Researcher: The binder covers a patch of loops, strands and helices where small hydrophobic side chains lie among asparagines, arginines and lysines. This surface belongs to a DUF1697 domain-containing protein from Sphingobacterium.

The target sequence is: MKEQKQTTYIVLLRAVNVSGKNMIKMAELRQELQVAGFSNVITYIQSGNILLKSLEPADIVAGKVKVLIEDKFGLTLEVFVLDRSFLQKALDKIPIKGKLAPNHLFITVLNKEPDKALLEKVKAIDHADETFDIVENILYFYLPNGAARAKMSNNYFEKKLHVIATGRNLNTYQKLLELAENF

The starting 91-residue minibinder is: QNFAGMTVEEIKEVMREIMQELKDNYDEDVDFDEVFADYFMMFLDLLYDEAGLDASEDDQDAFREKLANKLGMTKEQLEAIYDVFEEYEGQ

Predicted structure:
Amino acid sequence: MKEQKQTTYIVLLRAVNVSGKNMIKMAELRQELQVAGFSNVITYIQSGNILLKSLEPADIVAGKVKVLIEDKFGLTLEVFVLDRSFLQKALDKIPIKGKLAPNHLFITVLNKEPDKALLEKVKAIDHADETFDIVENILYFYLPNGAARAKMSNNYFEKKLHVIATGRNLNTYQKLLELAENF
Amino acid sequence: QNFAGMTVEEIKEVMREIMQELKDNYDEDVDFDEVFADYFMMFLDLLYDEAGLDASEDDQDAFREKLANKLGMTKEQLEAIYDVFEEYEGQ
Repeated sequence: MKEQKQTTYIVLLRAVNVSGKNMIKMAELRQELQVAGFSNVITYIQSGNILLKSLEPADIVAGKVKVLIEDKFGLTLEVFVLDRSFLQKALDKIPIKGKLAPNHLFITVLNKEPDKALLEKVKAIDHADETFDIVENILYFYLPNGAARAKMSNNYFEKKLHVIATGRNLNTYQKLLELAENF
Repeated sequence: QNFAGMTVEEIKEVMREIMQELKDNYDEDVDFDEVFADYFMMFLDLLYDEAGLDASEDDQDAFREKLANKLGMTKEQLEAIYDVFEEYEGQ
């Protein structure tokens, strides 16, 4: 009997375990995903970074994870399913140059490539010392003074570009790729 | 947790407990400020979603006042949350 090839996926949940909202215990999430038939489930920190293996395509995995979270935890969350090649591309194609503090550079996955006209409008706005760029459906933005007083955020771009977004800082992407390579 | 009925001091106590739990439970091979950056950005995602606000406001003080109002909070209560995040941001 031939062994079928499983794909390693990186699953990002939008806005979980924040300030008492959307609370999911990562151990319970791992257990429920394994019961549902996903293999080799691990999580990285409590922000909804999941590695798992599946024989199914990414869009089916995303749908199953979203339904599982609704059924078992009572939450409706946006779910992004990525693979190792996506993470590698995201890290290789960072368009923002200079000496960057890695925890101030955000790499944000968009559910679609944004409308060109909306993107041009956002580019025309004065963002002071905050910078951004987009490569396909990957948004990069750099917050030199940290996020607390920043104009840019994932929500800022969601509203300006009419997309759904979730992002992590550069160090998290590097760690997720490392975990996925050793998975 | 419902912050709208809390004093500034109560909000800070709850937020410090949350942030300390995050700091105590992250991977020791990773700097806390890296874990914090993702957590805070995700906090903003949640906060803006709950408020239903367009984050395009040019004046950050005016934006924060609108945000507080939409959340049923005073400006001082919302600032207490940001103040605790700033305490941890450089750690």

How should I read the results?

Modeller: Every structure and binding effect here, however believable, is computed rather than measured.

Researcher: The first trial changes binder Asp38 to Trp, in helix 2. What happens?

Modeller: It is expected to be a far weaker binder than the start. Asp38 lies against target Arg168 and hydrogen-bonds to target Asn169 and Thr172. The variant has no reliable pose, but a bulky indole probably cannot replace a small carboxylate in that polar network.

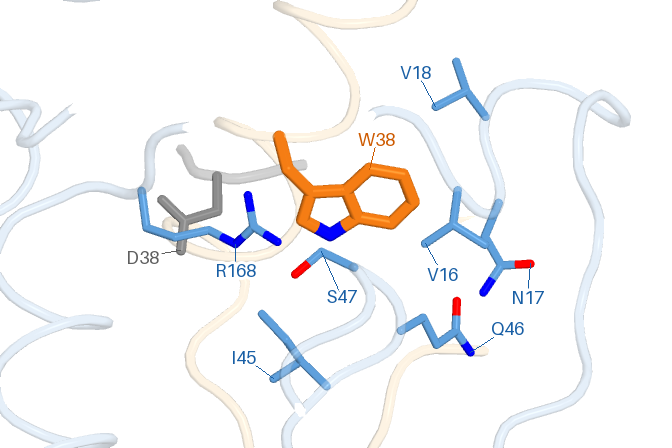
Binder Asp38 to Trp, with the old side chain gray, the new one orange, and target residues including Ile45, Ser47 and Arg168 blue. Only one of the repeated predictions is pictured each time, with dashes for its possible hydrogen bonds; the text follows the consensus of the predictions, so the two can differ.

Researcher: And binder Asp33 to Tyr, in the same helix?

Modeller: A weaker binder is expected. Asp33 only grazes target Asn103, and the tyrosine's placement is uncertain, so the contacts don't explain the loss.

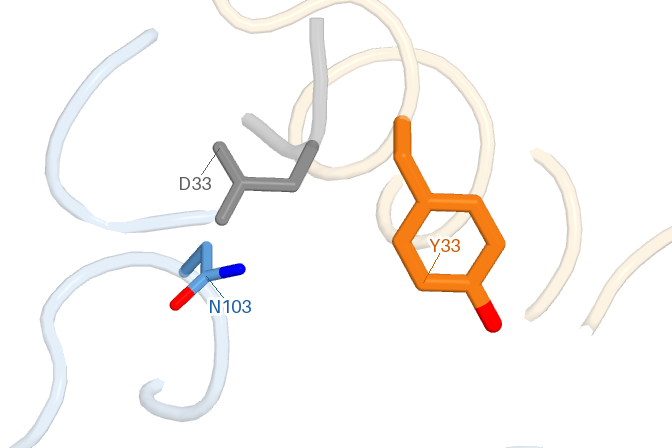
Binder Asp33 to Tyr, overlaid on the earlier pose near target Asn103.

Researcher: What about binder Met42 to Trp together with Asp49 to Arg?

Modeller: That pair is expected to make a weaker binder. On helix 2, Met42 rests against target Ala15 and Ser47, while Asp49 forms a salt bridge with target Arg14, though close to target Glu158. No dependable pose emerges. Crowding by tryptophan or repulsion between arginines could be responsible.

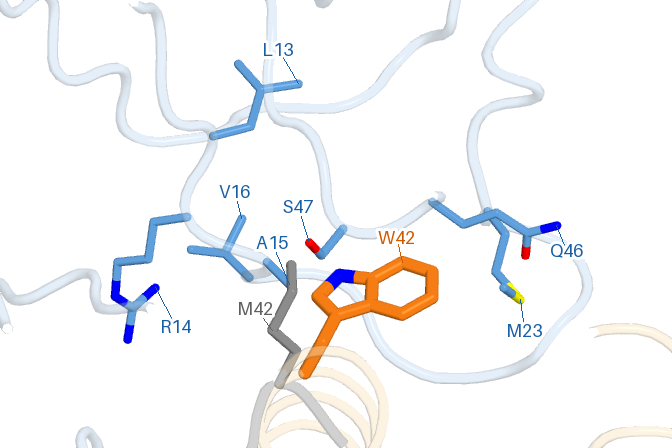
Binder Met42 to Trp among target residues including Arg14, Ala15 and Ser47.

Researcher: How does binder Asp38 to Leu fare?

Modeller: It is expected to be a weaker binder, with no settled pose. Leucine is near aspartate in size but its side chain cannot hydrogen-bond to target Asn169 or Thr172, suggesting that polarity matters here.

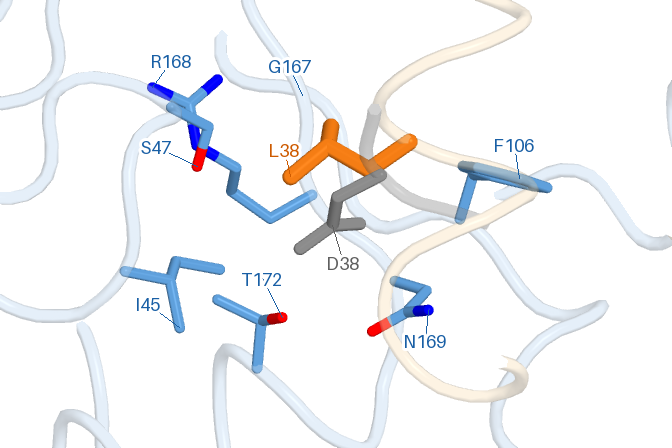
Binder Asp38 to Leu beside target Arg168, Asn169 and Thr172.

Researcher: Suppose binder Asp38 to Leu comes with Glu79 to Gln, in helix 4?

Modeller: Against the start, the expectation is again a weaker binder. Besides removing the Asp38 carboxylate, this neutralizes a salt-bridge partner of target Arg149. The complex cannot be placed reliably, and the glutamine's own effect is unclear.

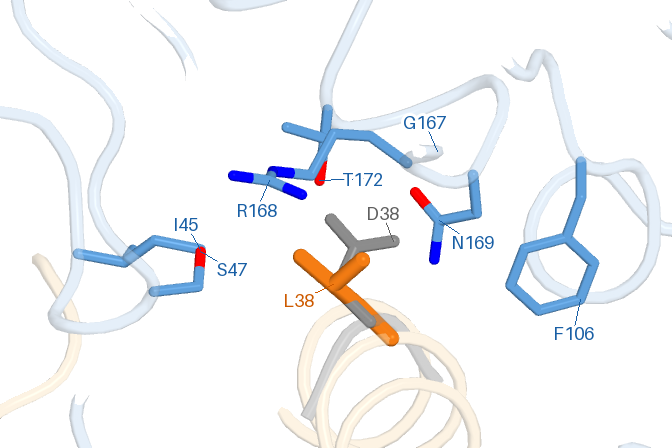
Binder Asp38 to Leu in the double mutant, near target Arg168, Asn169 and Thr172.

Researcher: What of binder Leu44 to Val with Asp45 to Tyr, in helix 2?

Modeller: A far weaker binder is expected. Leu44 only brushes target Ala147 and Ser153, whereas Asp45 contacts target Arg14 and hydrogen-bonds to target Asn154. Replacing an acid beside arginine with a large ring may hurt, and valine suits helices less well. There is no trustworthy pose, and neither mutation can be singled out.

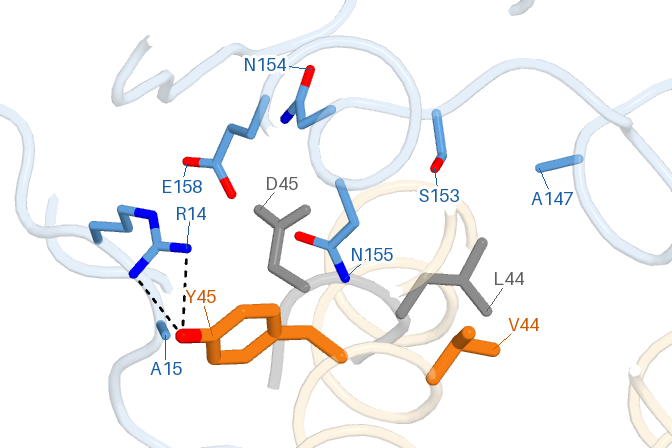
Binder Leu44 to Val and Asp45 to Tyr, near target Arg14, Ala147, Ser153 and Asn154.

Researcher: And binder Glu86 to Tyr, in helix 4?

Modeller: This variant is expected to be a weaker binder. Glu86 lies along target Arg149 and pairs with its charge. The new contacts are uncertain, but neutral tyrosine cannot keep that salt bridge, a likely cost.

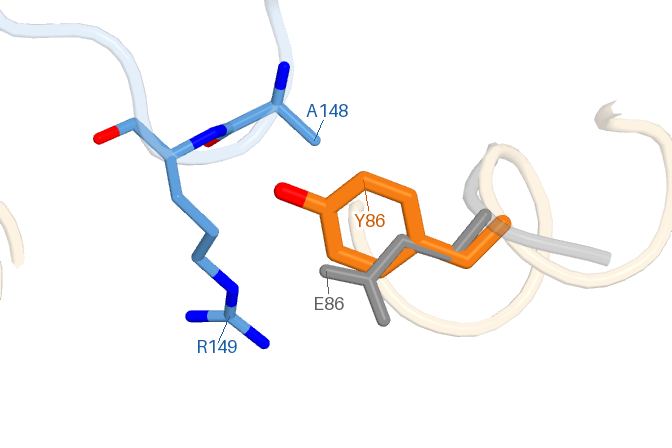
Binder Glu86 to Tyr, overlaid on the earlier pose beside target Ala148 and Arg149.

Researcher: What does binder Asp38 to Lys do?

Modeller: It is expected to give a far weaker binder, without a convincing pose. Lysine would bring positive charge toward target Arg168 and cannot accept aspartate's hydrogen bonds. Taken with tryptophan and leucine, this suggests the site prefers a compact acid.

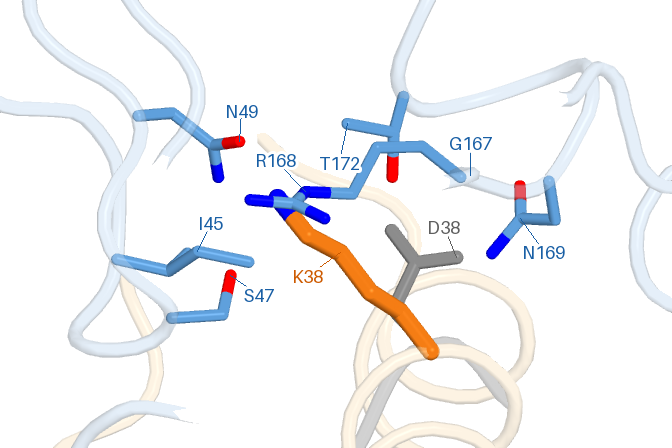
Binder Asp38 to Lys, overlaid on the earlier pose near target Arg168, Asn169 and Thr172.

Researcher: How about binder Asp45 to Glu?

Modeller: This is expected to be a stronger binder, and it becomes the incumbent. Glu45 keeps the contacts with target Arg14 and Asn154, adding hydrogen bonds to target Thr166 and the backbone of Ala15. The extra methylene apparently lets the same charge reach further. Binder Tyr26 also gains contact with target Ile45 and Gln46.

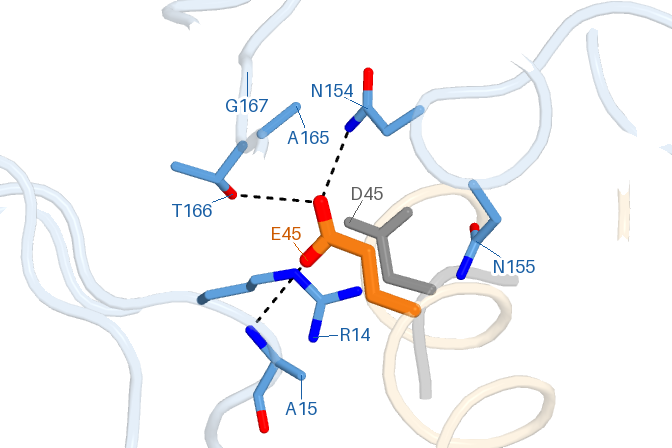
Binder Asp45 to Glu among target Arg14, Ala15, Asn154 and Thr166.

Researcher: With Glu45 carried forward, what comes of binder Tyr39 to His, in helix 2?

Modeller: A weaker binder than the incumbent is expected. Tyr39 leans on target Val18 and hydrogen-bonds to the backbone of target Ser19. His39 instead bonds to the backbone of target Ala150, with the binder docked differently. The smaller ring may be unable to hold the original loop.

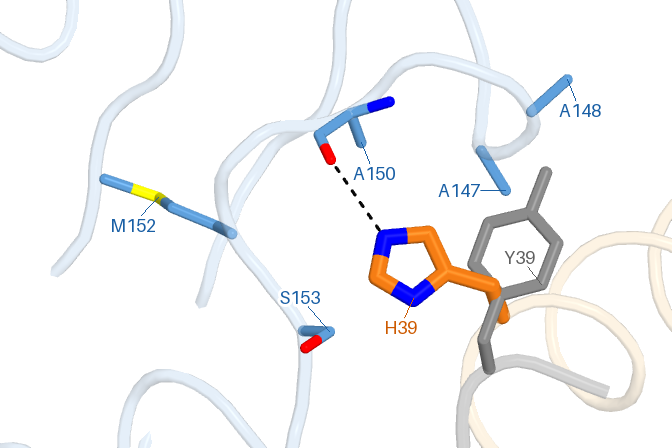
Binder Tyr39 to His, with the old binder overlaid on the new pose near target Ala147, Ala150 and Ser153.

Researcher: And binder Asp83 to Glu, in helix 4?

Modeller: That is expected to be a weaker binder. In the incumbent, Asp83 forms a salt bridge with target Arg149. Glutamate preserves the charge, so its length may be the problem, although without a reliable pose that remains a guess.

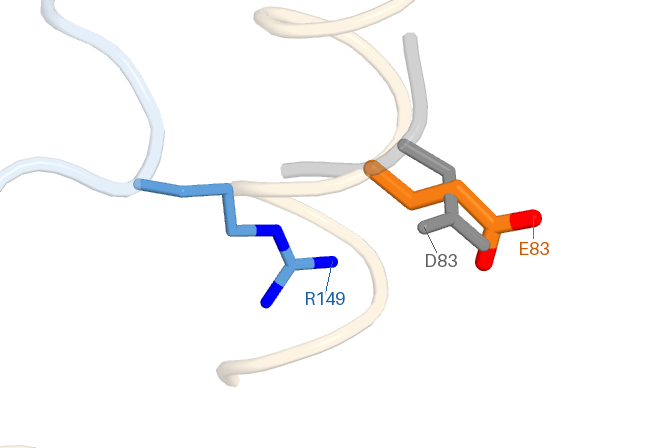
Binder Asp83 to Glu beside target Arg149.

Researcher: What happens with binder Leu46 to Met, in helix 2?

Modeller: The expected result is a weaker binder. Both side chains touch target Val18 and Lys21. Elsewhere, binder Met41 loses contact with target Asn154, while binder Arg64 gains a hydrogen bond to the backbone of target Ala148. These mixed shifts offer no clear explanation.

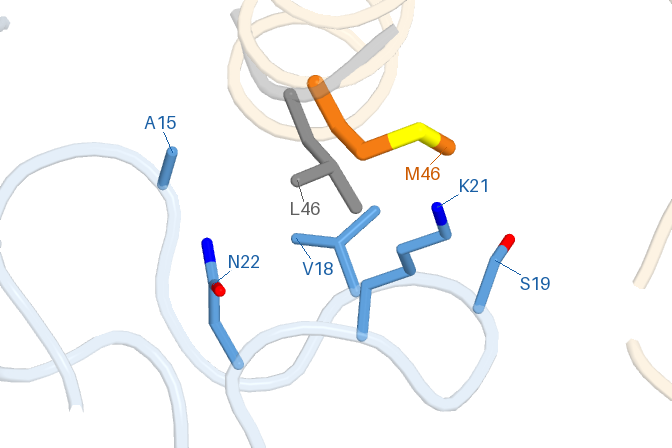
Binder Leu46 to Met near target Val18 and Lys21.

Researcher: How does binder Glu34 to Asp fare, early in helix 2?

Modeller: It is expected to be a stronger binder and takes over as incumbent. Glu34 hydrogen-bonds through its backbone to target Asn169 and Asn171. Asp34 keeps the backbone bond to Asn169, and its side chain bonds to target Asn103 and Asn171. The shorter acid seems to fit these amides better, even though binder Tyr26 and Val35 lose contact with target Ile45.

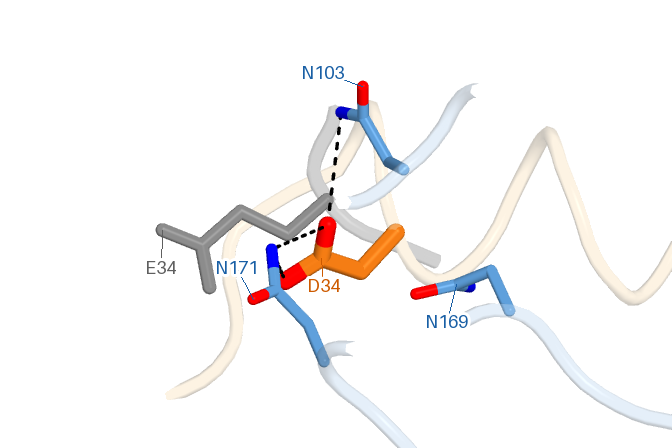
Binder Glu34 to Asp among target Asn103, Asn169 and Asn171.

Researcher: Keeping Asp34 and Glu45, what about binder Phe40 to Glu, mid-helix?

Modeller: A stronger binder is expected, making this the incumbent. Either side chain sits against target Ala147 and Ala148, so the ring appears dispensable. Nearby packing shifts, with binder Leu44 meeting target Ala147 and binder Met42 trading target Val16 for Val18. Glu40 forms no salt bridge, and the reason for the gain is unclear.

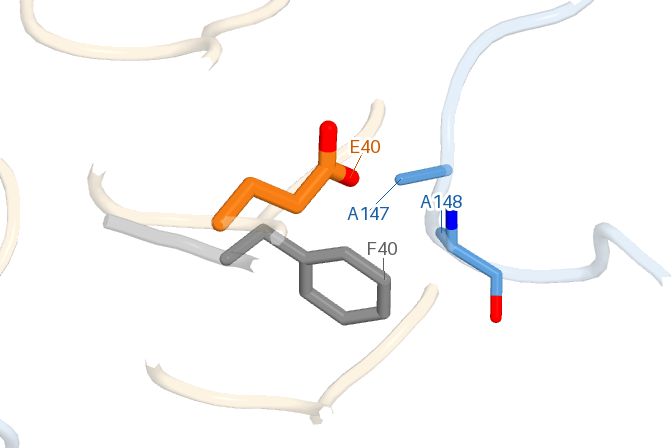
Binder Phe40 to Glu beside target Ala147 and Ala148.

Researcher: From there, what of binder Glu40 to Gln with Leu46 to Gly?

Modeller: Together they are expected to make a stronger binder, and both are kept. Gln40 retains contact with target Ala147 but not Ala148. Where Leu46 rests on target Ala15 and Val18, Gly46 hardly reaches Val18. Binder Asp54 gains contact with target Asn155 and Tyr156, while binder Tyr39 loses its bond to target Ser19. The helix may settle differently, but neither mutation can take the credit alone.

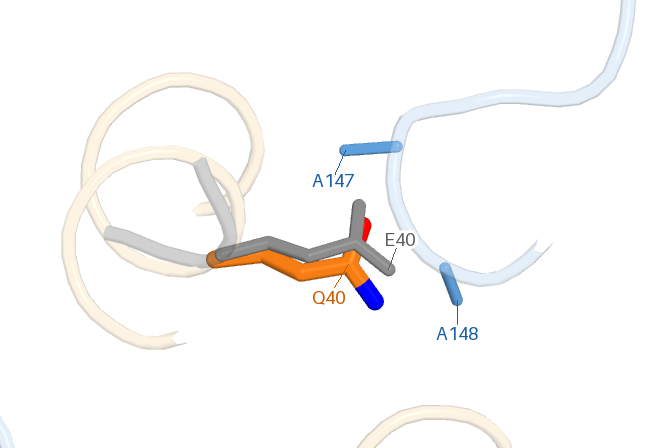
Binder Glu40 to Gln beside target Ala147 and Ala148.

Researcher: Which design ranks best overall?

Modeller: That last one, carrying Asp34, Gln40, Glu45 and Gly46. It is expected to be a far stronger binder than the start, and its interface is predicted with confidence.

Its sequence is: QNFAGMTVEEIKEVMREIMQELKDNYDEDVDFDDVFADYQMMFLEGLYDEAGLDASEDDQDAFREKLANKLGMTKEQLEAIYDVFEEYEGQ

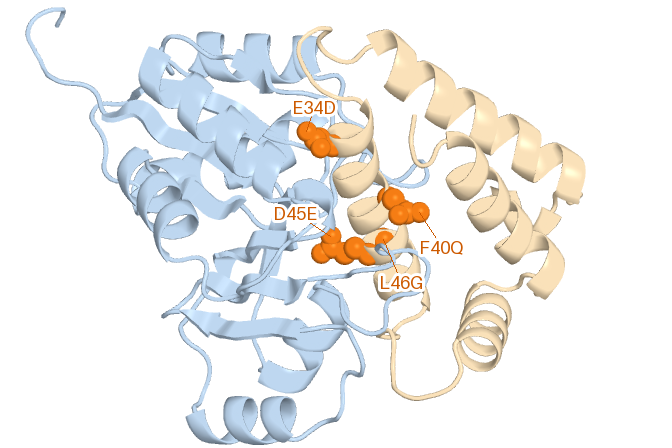
The final complex, with the target pale blue, the binder pale orange, and side chains that differ from the start as orange spheres.

Researcher: So what does this target want from a binder?

Modeller: The predictions favor acids of particular lengths along binder helix 2: a short Asp34 for target Asn103 and Asn171, Asp38 for target Asn169 and Thr172, and a longer Glu45 joining Asp49 at target Arg14. Between them, binder Met41 and Met42 supply flexible nonpolar packing against target Phe106 and Ser47, respectively. Further out, binder Glu50, Asp54 and Glu86 pair with target Lys21, Lys159 and Arg149, in that order. Binder position 40 suits a polar side chain, and glycine is accommodated at 46, at least alongside Gln40.

They disfavor bulky, hydrophobic or positive replacements for binder Asp38, histidine at 39, methionine at 46, and trading the binder's acids for aromatic rings. Even swapping aspartate and glutamate needs judging site by site, since the longer acid is favored at 45 and the shorter at 34 and 83.